# Editing a minibinder against a bacterial NadR/Ttd14 AAA domain-containing protein

Our target was a bacterial NadR/Ttd14 AAA domain-containing protein: MEEQVKIALLGSHGVGKTTLCYDLAARLKRLDQSVEIVREVARQCPLPLNRQTTLAAQQWILHRQITDELAAANLADVVLCDRSALDNYAYLVARLGPRQELEPLVADWMRGYDALFKVPILQAPRYDGTRDLSEEFQVAIDRQIDELLVHFGSACVRLDPSRRARWPEDILRDVGLGNNPAQFGLFDGPG

We started from this 65-residue minibinder: QSELSKKAFKAFMEILKAIIKYKGPNKISEAAIESLASSLAEVSGDGTSVEYFKEEIREAIKANR

Predicted starting complex, target first:
């Protein structure tokens, strides 16, 4: 009986999650793994983002991520998610504040990921130590994700910025899918 | 009912169809039903309760068994 592995990359926009997902998928394919990537879905939303529809649009994005993850699980043994349900909720919270009626769904779905990896912001502050408004929003989302990880009690591995070139190897080793012997066929958390 | 409300309703019903297709009608959680029903009540704008939409979703799930 072979277990499915669902891995999510968390992090603010512009940190390279999508590129990392494709690098991981290519490596997994070379290891003869069945792999599907779940892409972030915000640009596919058919609802406008205005004052009257922002909640509905953000709820659509949350639910669509969930359905795309279900579809991928029917196609592959390894599912790589570019964002988790928590990431999508973080953007909702940033726009609208917490929505208690959605939190049971998010909590339930977060328990379904076998491994979570937080991709850090690598961008240094400007010369004078300030950031522009787009960088401030990026940092705010990054902090929101951190706060929600604590809030939901979700264990997440934080990728070390100094090891950027090694992140694909670090992730695969952590989940037991690297070049290790086949007797590491299940996740085990020795530390 | 506004054109936007109809577009939103259609979008969420497509999500329900996808959940039924990929998870199966017997494995849809109460948290998912509650969340979808809340979304439909919000976009309907006519005071229809969350409980009404939960019942509609359960009937749709049963009909696709």
């Amino acid at each position: 009986m072979e277990e499915q592995v669902k891995i999510a990359l968390l992090g603010s926009h512009g940190v390279g999650k999508t590129t990392l997902c494709y690098d991981l998928a290519a490596r997994l394919k070379r290891l003869d793994q069945s792999v599907e990537i779940v892409r972030e879905v915000a640009r596919q939303c058919p609802l406008p983002l205005n004052r009257q529809t922002t909640l509905a649009a953000q709820q659509w994005i949350l639910h669509r991520q969930i359905t795309d993850e279900l579809a991928a699980a029917n196609l592959a043994d390894v599912v790589l998610c570019d964002r988790s349900a928590l990431d999508n909720y973080a953007y909702l919270v940033a726009r609208l504040g917490p929505r208690q009626e959605l939190e049971p769904l998010v909590a339930d779905w977060m328990r379904g990921y076998d491994a979570l990896f937080k991709v850090p912001i690598l961008q240094a502050p400007r010369y004078d130590g300030t950031r522009d408004l787009s960088e401030e929003f990026q940092v705010a989302i990054d902090r929101q994700i951190d706060e929600l990880l604590v809030h939901f009690g979700s264990a997440c591995v934080r990728l070390d910025p100094s090891r950027r070139a090694r992140w694909p190897e670090d992730i695969l080793r952590d989940v037991g899918l690297g070049n290790n012997p086949a007797q590491f066929g299940l996740f085990d958390g020795p530390g | 009912q506004s054109e936007l409300s109809k577009k939103a309703f259609k979008a969420f019903m497509e999500i329900l169809k996808a959940i039924i297709k990929y998870k199966g009608p017997n494995k849809i959680s109460e948290a998912a039903i509650e969340s979808l029903a809340s979304s439909l009540a919000e976009v309907s704008g006519d005071g229809t309760s969350v409980e009404y939409f939960k019942e509609e979703i359960r009937e749709a799930i049963k009909a696709n068994r």

Every structure and binding outcome here was predicted by computation, and none was measured in an assay.

## Round 1: A to V at position 11

The binder with A to V at position 11 was expected to bind less avidly than the running best, our starting design. In the binder's first helix, A11 had only grazed the target's P46 and W60. With valine, no reliable pose emerged. Perhaps the branched side chain needed more room than this spot offered.

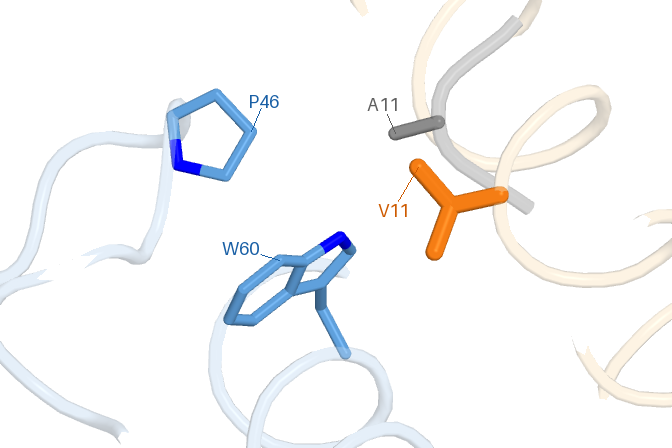
A to V at position 11 beside target P46 and W60, with the old side chain gray, the new one orange and target residues blue. Throughout, dashed lines are the polar contacts of just the one model drawn; only those that persist from model to model count as bonds in the text.

## Round 2: K to R at position 7, S to K at position 39

K to R at position 7 with S to K at position 39 likely made a looser binder than the running best. The binder's K7 had hydrogen-bonded to the backbone of target P46, and its S39, in the second helix, to target Q59. The variant could not be placed with confidence. A long, charged lysine may have been a poor substitute for serine, but either edit could have been responsible.

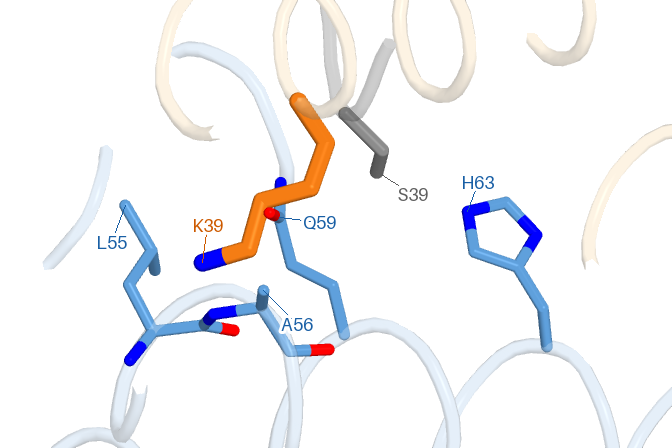
S to K at position 39, overlaid on the earlier pose, with target L55, A56, Q59 and H63.

## Round 3: Y to P at position 22

The variant with Y to P at position 22 was predicted to show weaker binding than the running best. From the binder's loop, Y22 had rested against target L70 and A71 while its backbone hydrogen-bonded to N74. Proline lacks the aromatic ring and constrains the backbone, so it could have disturbed both interactions, though there was no dependable pose to check.

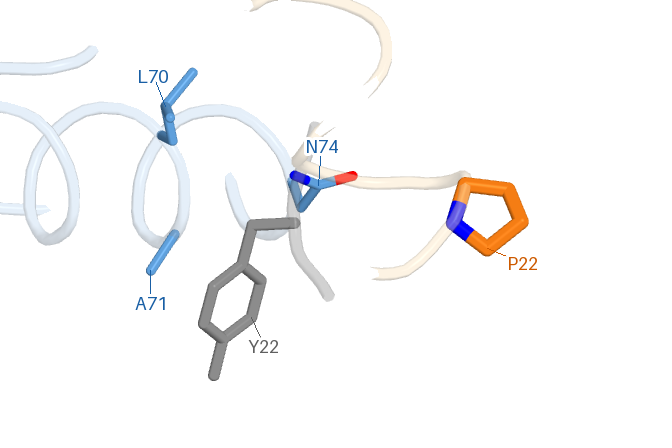
Y to P at position 22, overlaid on the earlier pose, with target L70, A71 and N74.

## Round 4: L to T at position 36, S to Q at position 39

Here's what L to T at position 36 and S to Q at position 39 did: they lowered predicted affinity relative to the running best. The binder's L36 had leaned on target H63, a helical turn from the bond between S39 and target Q59. The new arrangement was uncertain. Threonine may have offered too little nonpolar surface, or glutamine may have overreached its partner.

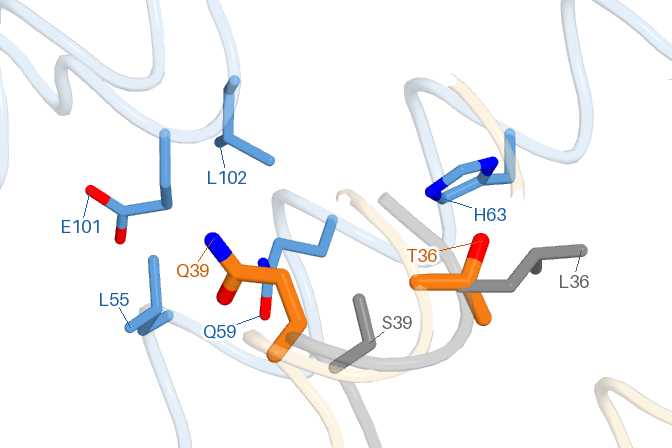
L to T at position 36 and S to Q at position 39, overlaid on the earlier pose, with target L55, Q59, H63, E101 and L102.

## Round 5: F to S at position 12, L to H at position 36

A note on F to S at position 12 with L to H at position 36: computed binding went down from the running best. The binder's F12 had lain against target Q59, W60 and H63, with L36 also touching H63. No convincing pose remained, plausibly because both edits put polar groups into a hydrophobic patch of the binder.

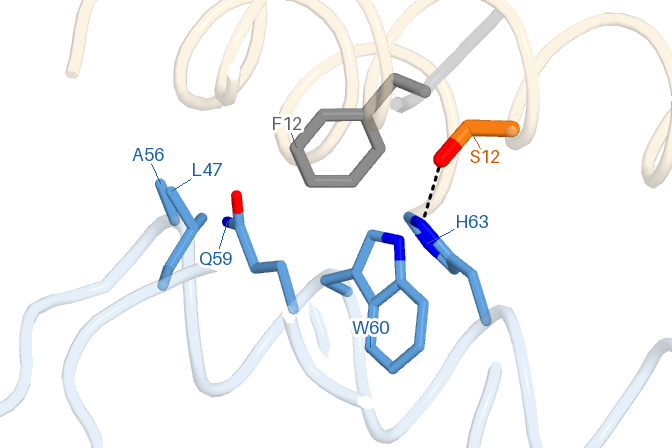
F to S at position 12, with target L47, A56, Q59, W60 and H63.

## Round 6: K to F at position 7, A to L at position 11

Following K to F at position 7 and A to L at position 11, modelled binding was reduced against the running best. Phenylalanine's side chain could not supply lysine's hydrogen bond to target P46, and leucine added bulk near target P46 and W60. Crowding would fit the valine result, but without a settled pose it remained a guess.

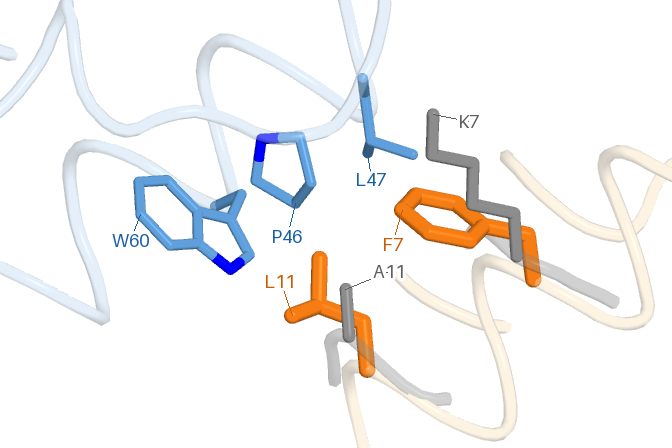
K to F at position 7 and A to L at position 11, overlaid on the earlier pose, with target P46, L47 and W60.

## Round 7: K to L at position 23, S to G at position 35

With K to L at position 23 and S to G at position 35, the binder was expected to bind less avidly than the running best. Its loop residue K23 had touched target L70, while S35 had hydrogen-bonded to target H63 and contacted L105. The variant's placement was unclear. Glycine removed the hydroxyl and may also have loosened the second helix.

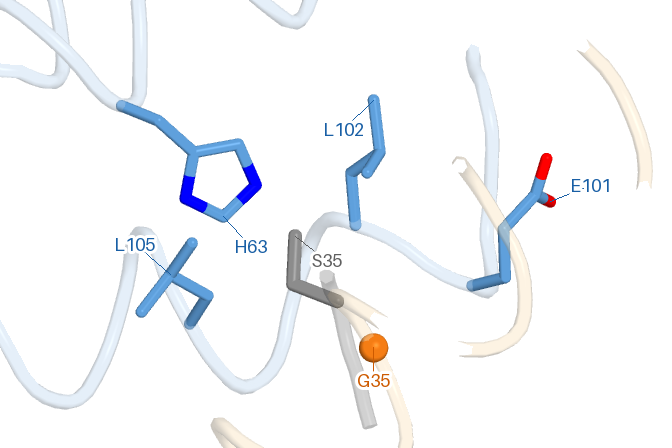
S to G at position 35, overlaid on the earlier pose, with target H63, E101, L102 and L105.

## Round 8: A to S at position 11, I to L at position 15

A to S at position 11 with I to L at position 15 likely left the binder looser than the running best, still our starting design. The binder's I15 had sat against target W60 and H63, and A11 had brushed W60. These modest edits left no trustworthy pose, suggesting that this surface was sensitive to polarity, branching or both.

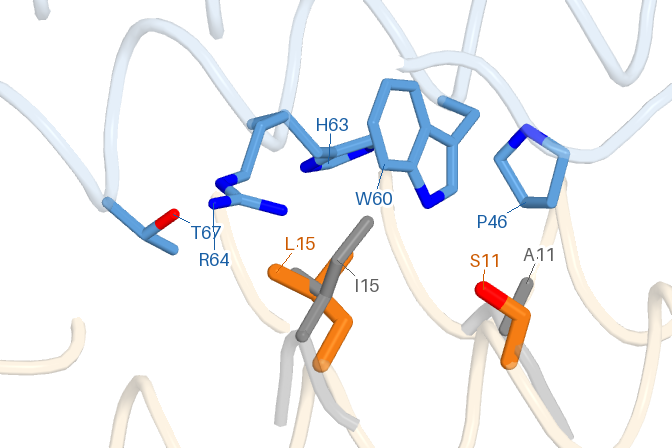
A to S at position 11 and I to L at position 15, overlaid on the earlier pose, with target P46, W60, H63, R64 and T67.

## Round 9: K to Y at position 17, A to H at position 32

The variant with K to Y at position 17 and A to H at position 32 was predicted to show stronger binding than the running best. In the binder's second helix, A32 had scarcely reached target L105; histidine settled against both I66 and L105. Binder I15 also gained contact with target R64. Position 17, in the first helix, had no consistent target contact before or after. Filling space at 32 was therefore the more natural explanation, although the edits were not separated. Both were carried forward.

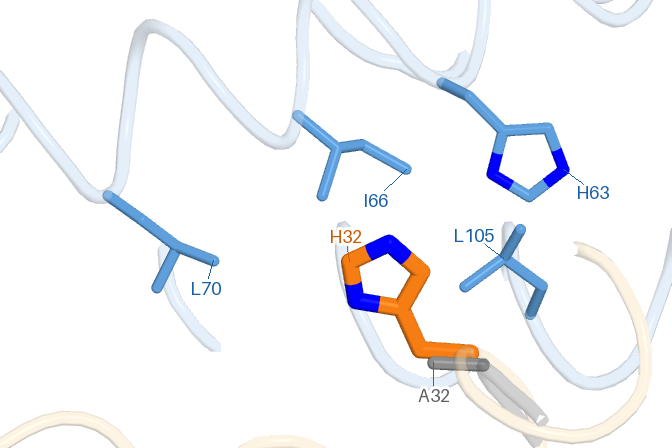
A to H at position 32, with target H63, I66, L70 and L105.

## Round 10: K to Y at position 7, L to Q at position 36

Here's what K to Y at position 7 and L to Q at position 36 did: they dropped predicted affinity far below the running best. Binder K7 had both touched target P46 and bonded to its backbone, while L36 had pressed against target H63. With no reliable new pose, we could only suspect the loss of lysine's bond or leucine's nonpolar contact.

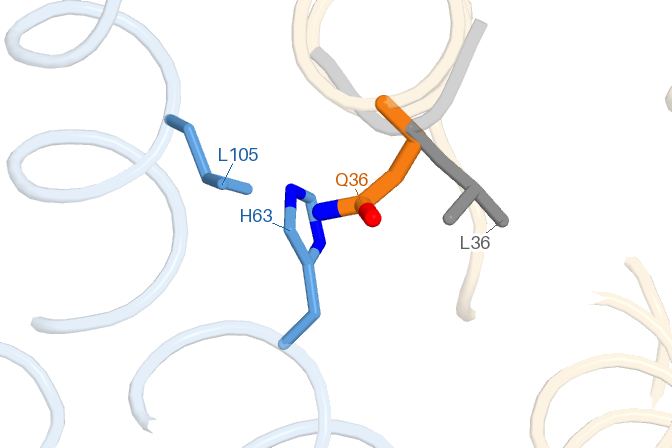
L to Q at position 36, overlaid on the earlier pose, with target H63 and L105.

## Round 11: Y to E at position 22, H to E at position 32

A note on Y to E at position 22 with H to E at position 32: computed binding fell steeply from the running best. Binder Y22 had covered target L70, and H32 had covered I66 and L105. The variant found no clear placement. Those hydrocarbon side chains presumably offered a carboxylate nothing in return for shedding its water.

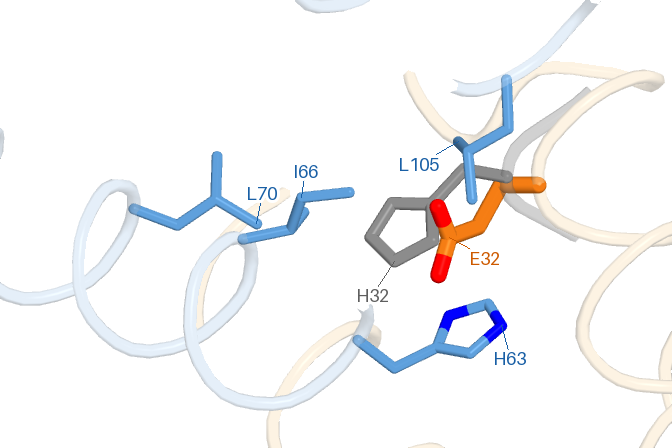
H to E at position 32, with target H63, I66, L70 and L105.

## Round 12: G to D at position 24, L to N at position 36

Following G to D at position 24 and L to N at position 36, modelled binding was greatly reduced against the running best. The backbone of binder G24 had hydrogen-bonded to target N74, and aspartate may have restricted that loop. Asparagine, meanwhile, was another polar replacement for the leucine against target H63. The pose was too uncertain to distinguish these explanations.

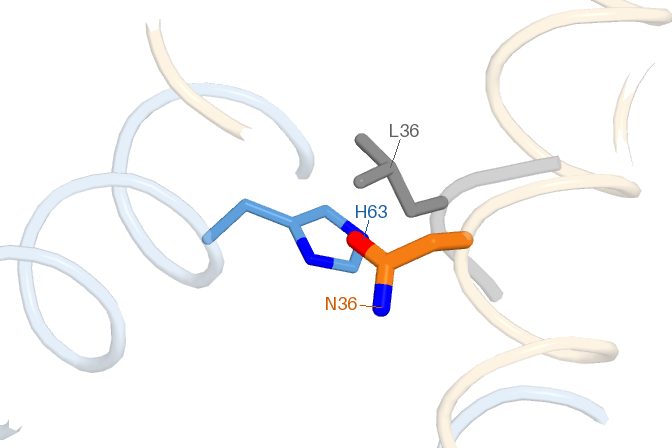
L to N at position 36, overlaid on the earlier pose, with target H63.

## Round 13: H to L at position 32

The binder with H to L at position 32 was expected to bind far more avidly than the running best. Leucine touched the same target residues as histidine, I66 and L105, so the gain plausibly came from a better match between aliphatic surfaces. Elsewhere, binder K7, A31 and S35 gained packing against target L47, D108 and H63, respectively, while L4 left target P48. This edit came alone, so it earned the credit, and it was carried forward.

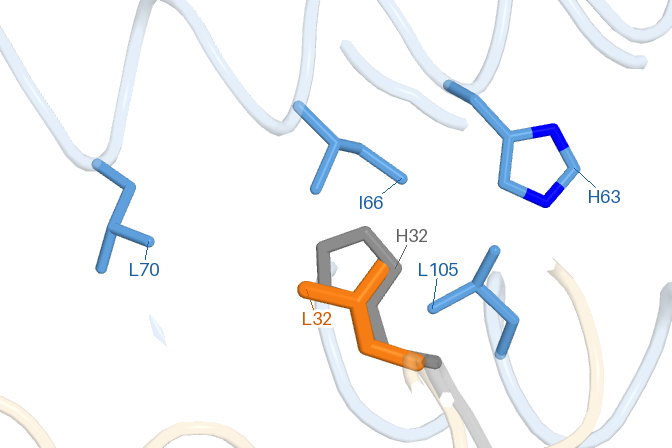
H to L at position 32, with target H63, I66, L70 and L105.

## Round 14: A to M at position 8, E to D at position 42

A to M at position 8 with E to D at position 42 likely made a much looser binder than the running best. In the first helix, methionine kept alanine's contact with target L47 and added A56. In the second, E42 had only skimmed target L55, Q59 and R99; aspartate hydrogen-bonded to Q59 and formed a salt bridge with R99, but sat near the negatively charged E101.

Binder Y22 traded target N74 for A71, and K23 gained target L70. However, K7 lost target L47, and A11 lost a backbone hydrogen bond to target W60. Repulsion and those losses may have outweighed the new interactions.

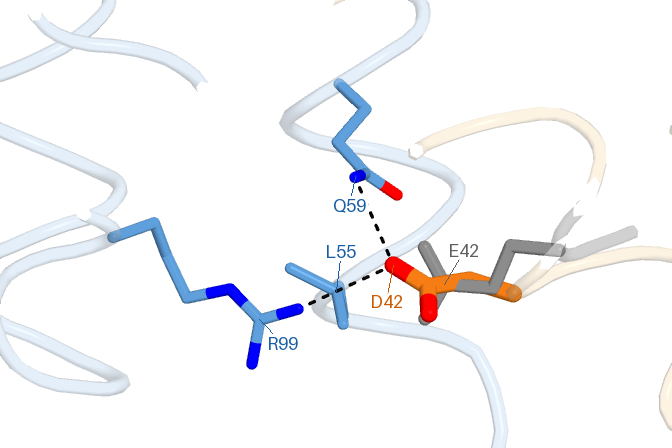
E to D at position 42, with target L55, Q59 and R99.

## Round 15: N to Y at position 26, S to D at position 39

The variant with N to Y at position 26 and S to D at position 39 was predicted to show far weaker binding than the running best. In the binder's loop, N26 had lightly brushed target L70 and A73; tyrosine hydrogen-bonded to H63 and lay against I66, L70 and L105. Aspartate kept serine's bond to target Q59 and added contact with A56.

Meanwhile, binder L36 lost target H63, A31 lost target D108, and Y22 shifted from target N74 to A71. Tyrosine may have competed with the second helix, or aspartate may have been costly to bury. The contacts alone did not explain so large a fall.

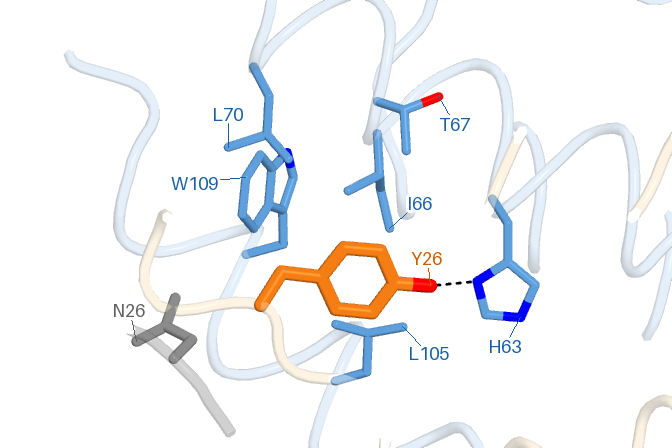
N to Y at position 26, with the old binder overlaid on the new pose, beside target H63, I66, T67, L70, L105 and W109.

## Round 16: F to L at position 12, E to F at position 42

Here's what F to L at position 12 and E to F at position 42 did: they raised predicted affinity above the running best. Binder F12 had contacted target A56, Q59 and W60, whereas leucine kept only W60. At 42, phenylalanine replaced glutamate's glancing contacts with packing against target L55, plausibly a better hydrophobic match.

Binder L4 moved from target T53 to P48, and P25 replaced Y22 against target N74. The backbone of L36 gained a hydrogen bond to target H63, while that of A11 lost its bond to target W60. Neither edit could be credited alone, and both were kept.

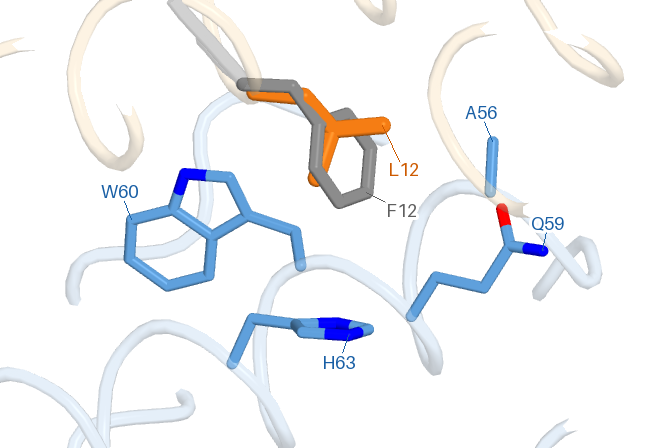
F to L at position 12, with target A56, Q59, W60 and H63.

## The edits carried forward

The overall best combined F to L at position 12, K to Y at position 17, A to L at position 32 by way of histidine, and E to F at position 42. It was predicted to bind far better than the starting design, with a confidently modelled interface.

Its sequence was: QSELSKKAFKALMEILYAIIKYKGPNKISEALIESLASSLAFVSGDGTSVEYFKEEIREAIKANR

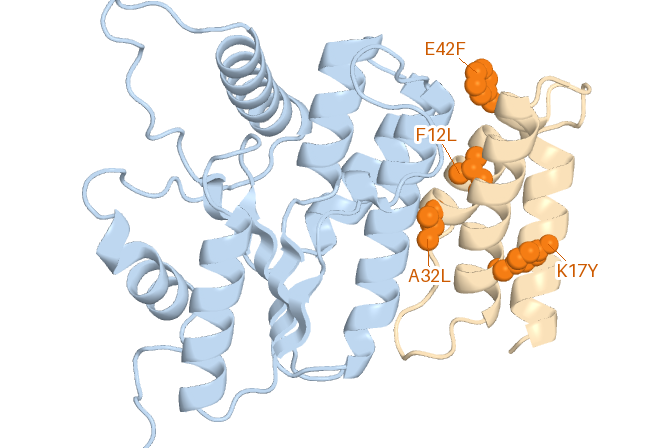
The whole final complex, with the target pale blue, the binder pale orange and side chains that differ from the start as orange spheres.

So what did this target want? Most clearly, the predictions favored leucine at binder position 32, against target I66 and L105. They also favored designs with hydrophobic side chains at 12 and 15 against W60, at 22 against L70, at 36 against H63 and at 42 against L55. Among these sat small residues: alanine at 11, and serines at 35 and 39 bonding to target H63 and Q59.

The predictions disfavored valine at 11 and proline at 22. Paired edits gave less certain warnings against polar replacements at 12 or 36, glutamate at 22 or 32, aromatics at 7, and longer or charged residues at 39. Extra contacts were no guarantee: the favored designs matched nonpolar surfaces while keeping the interactions around target H63.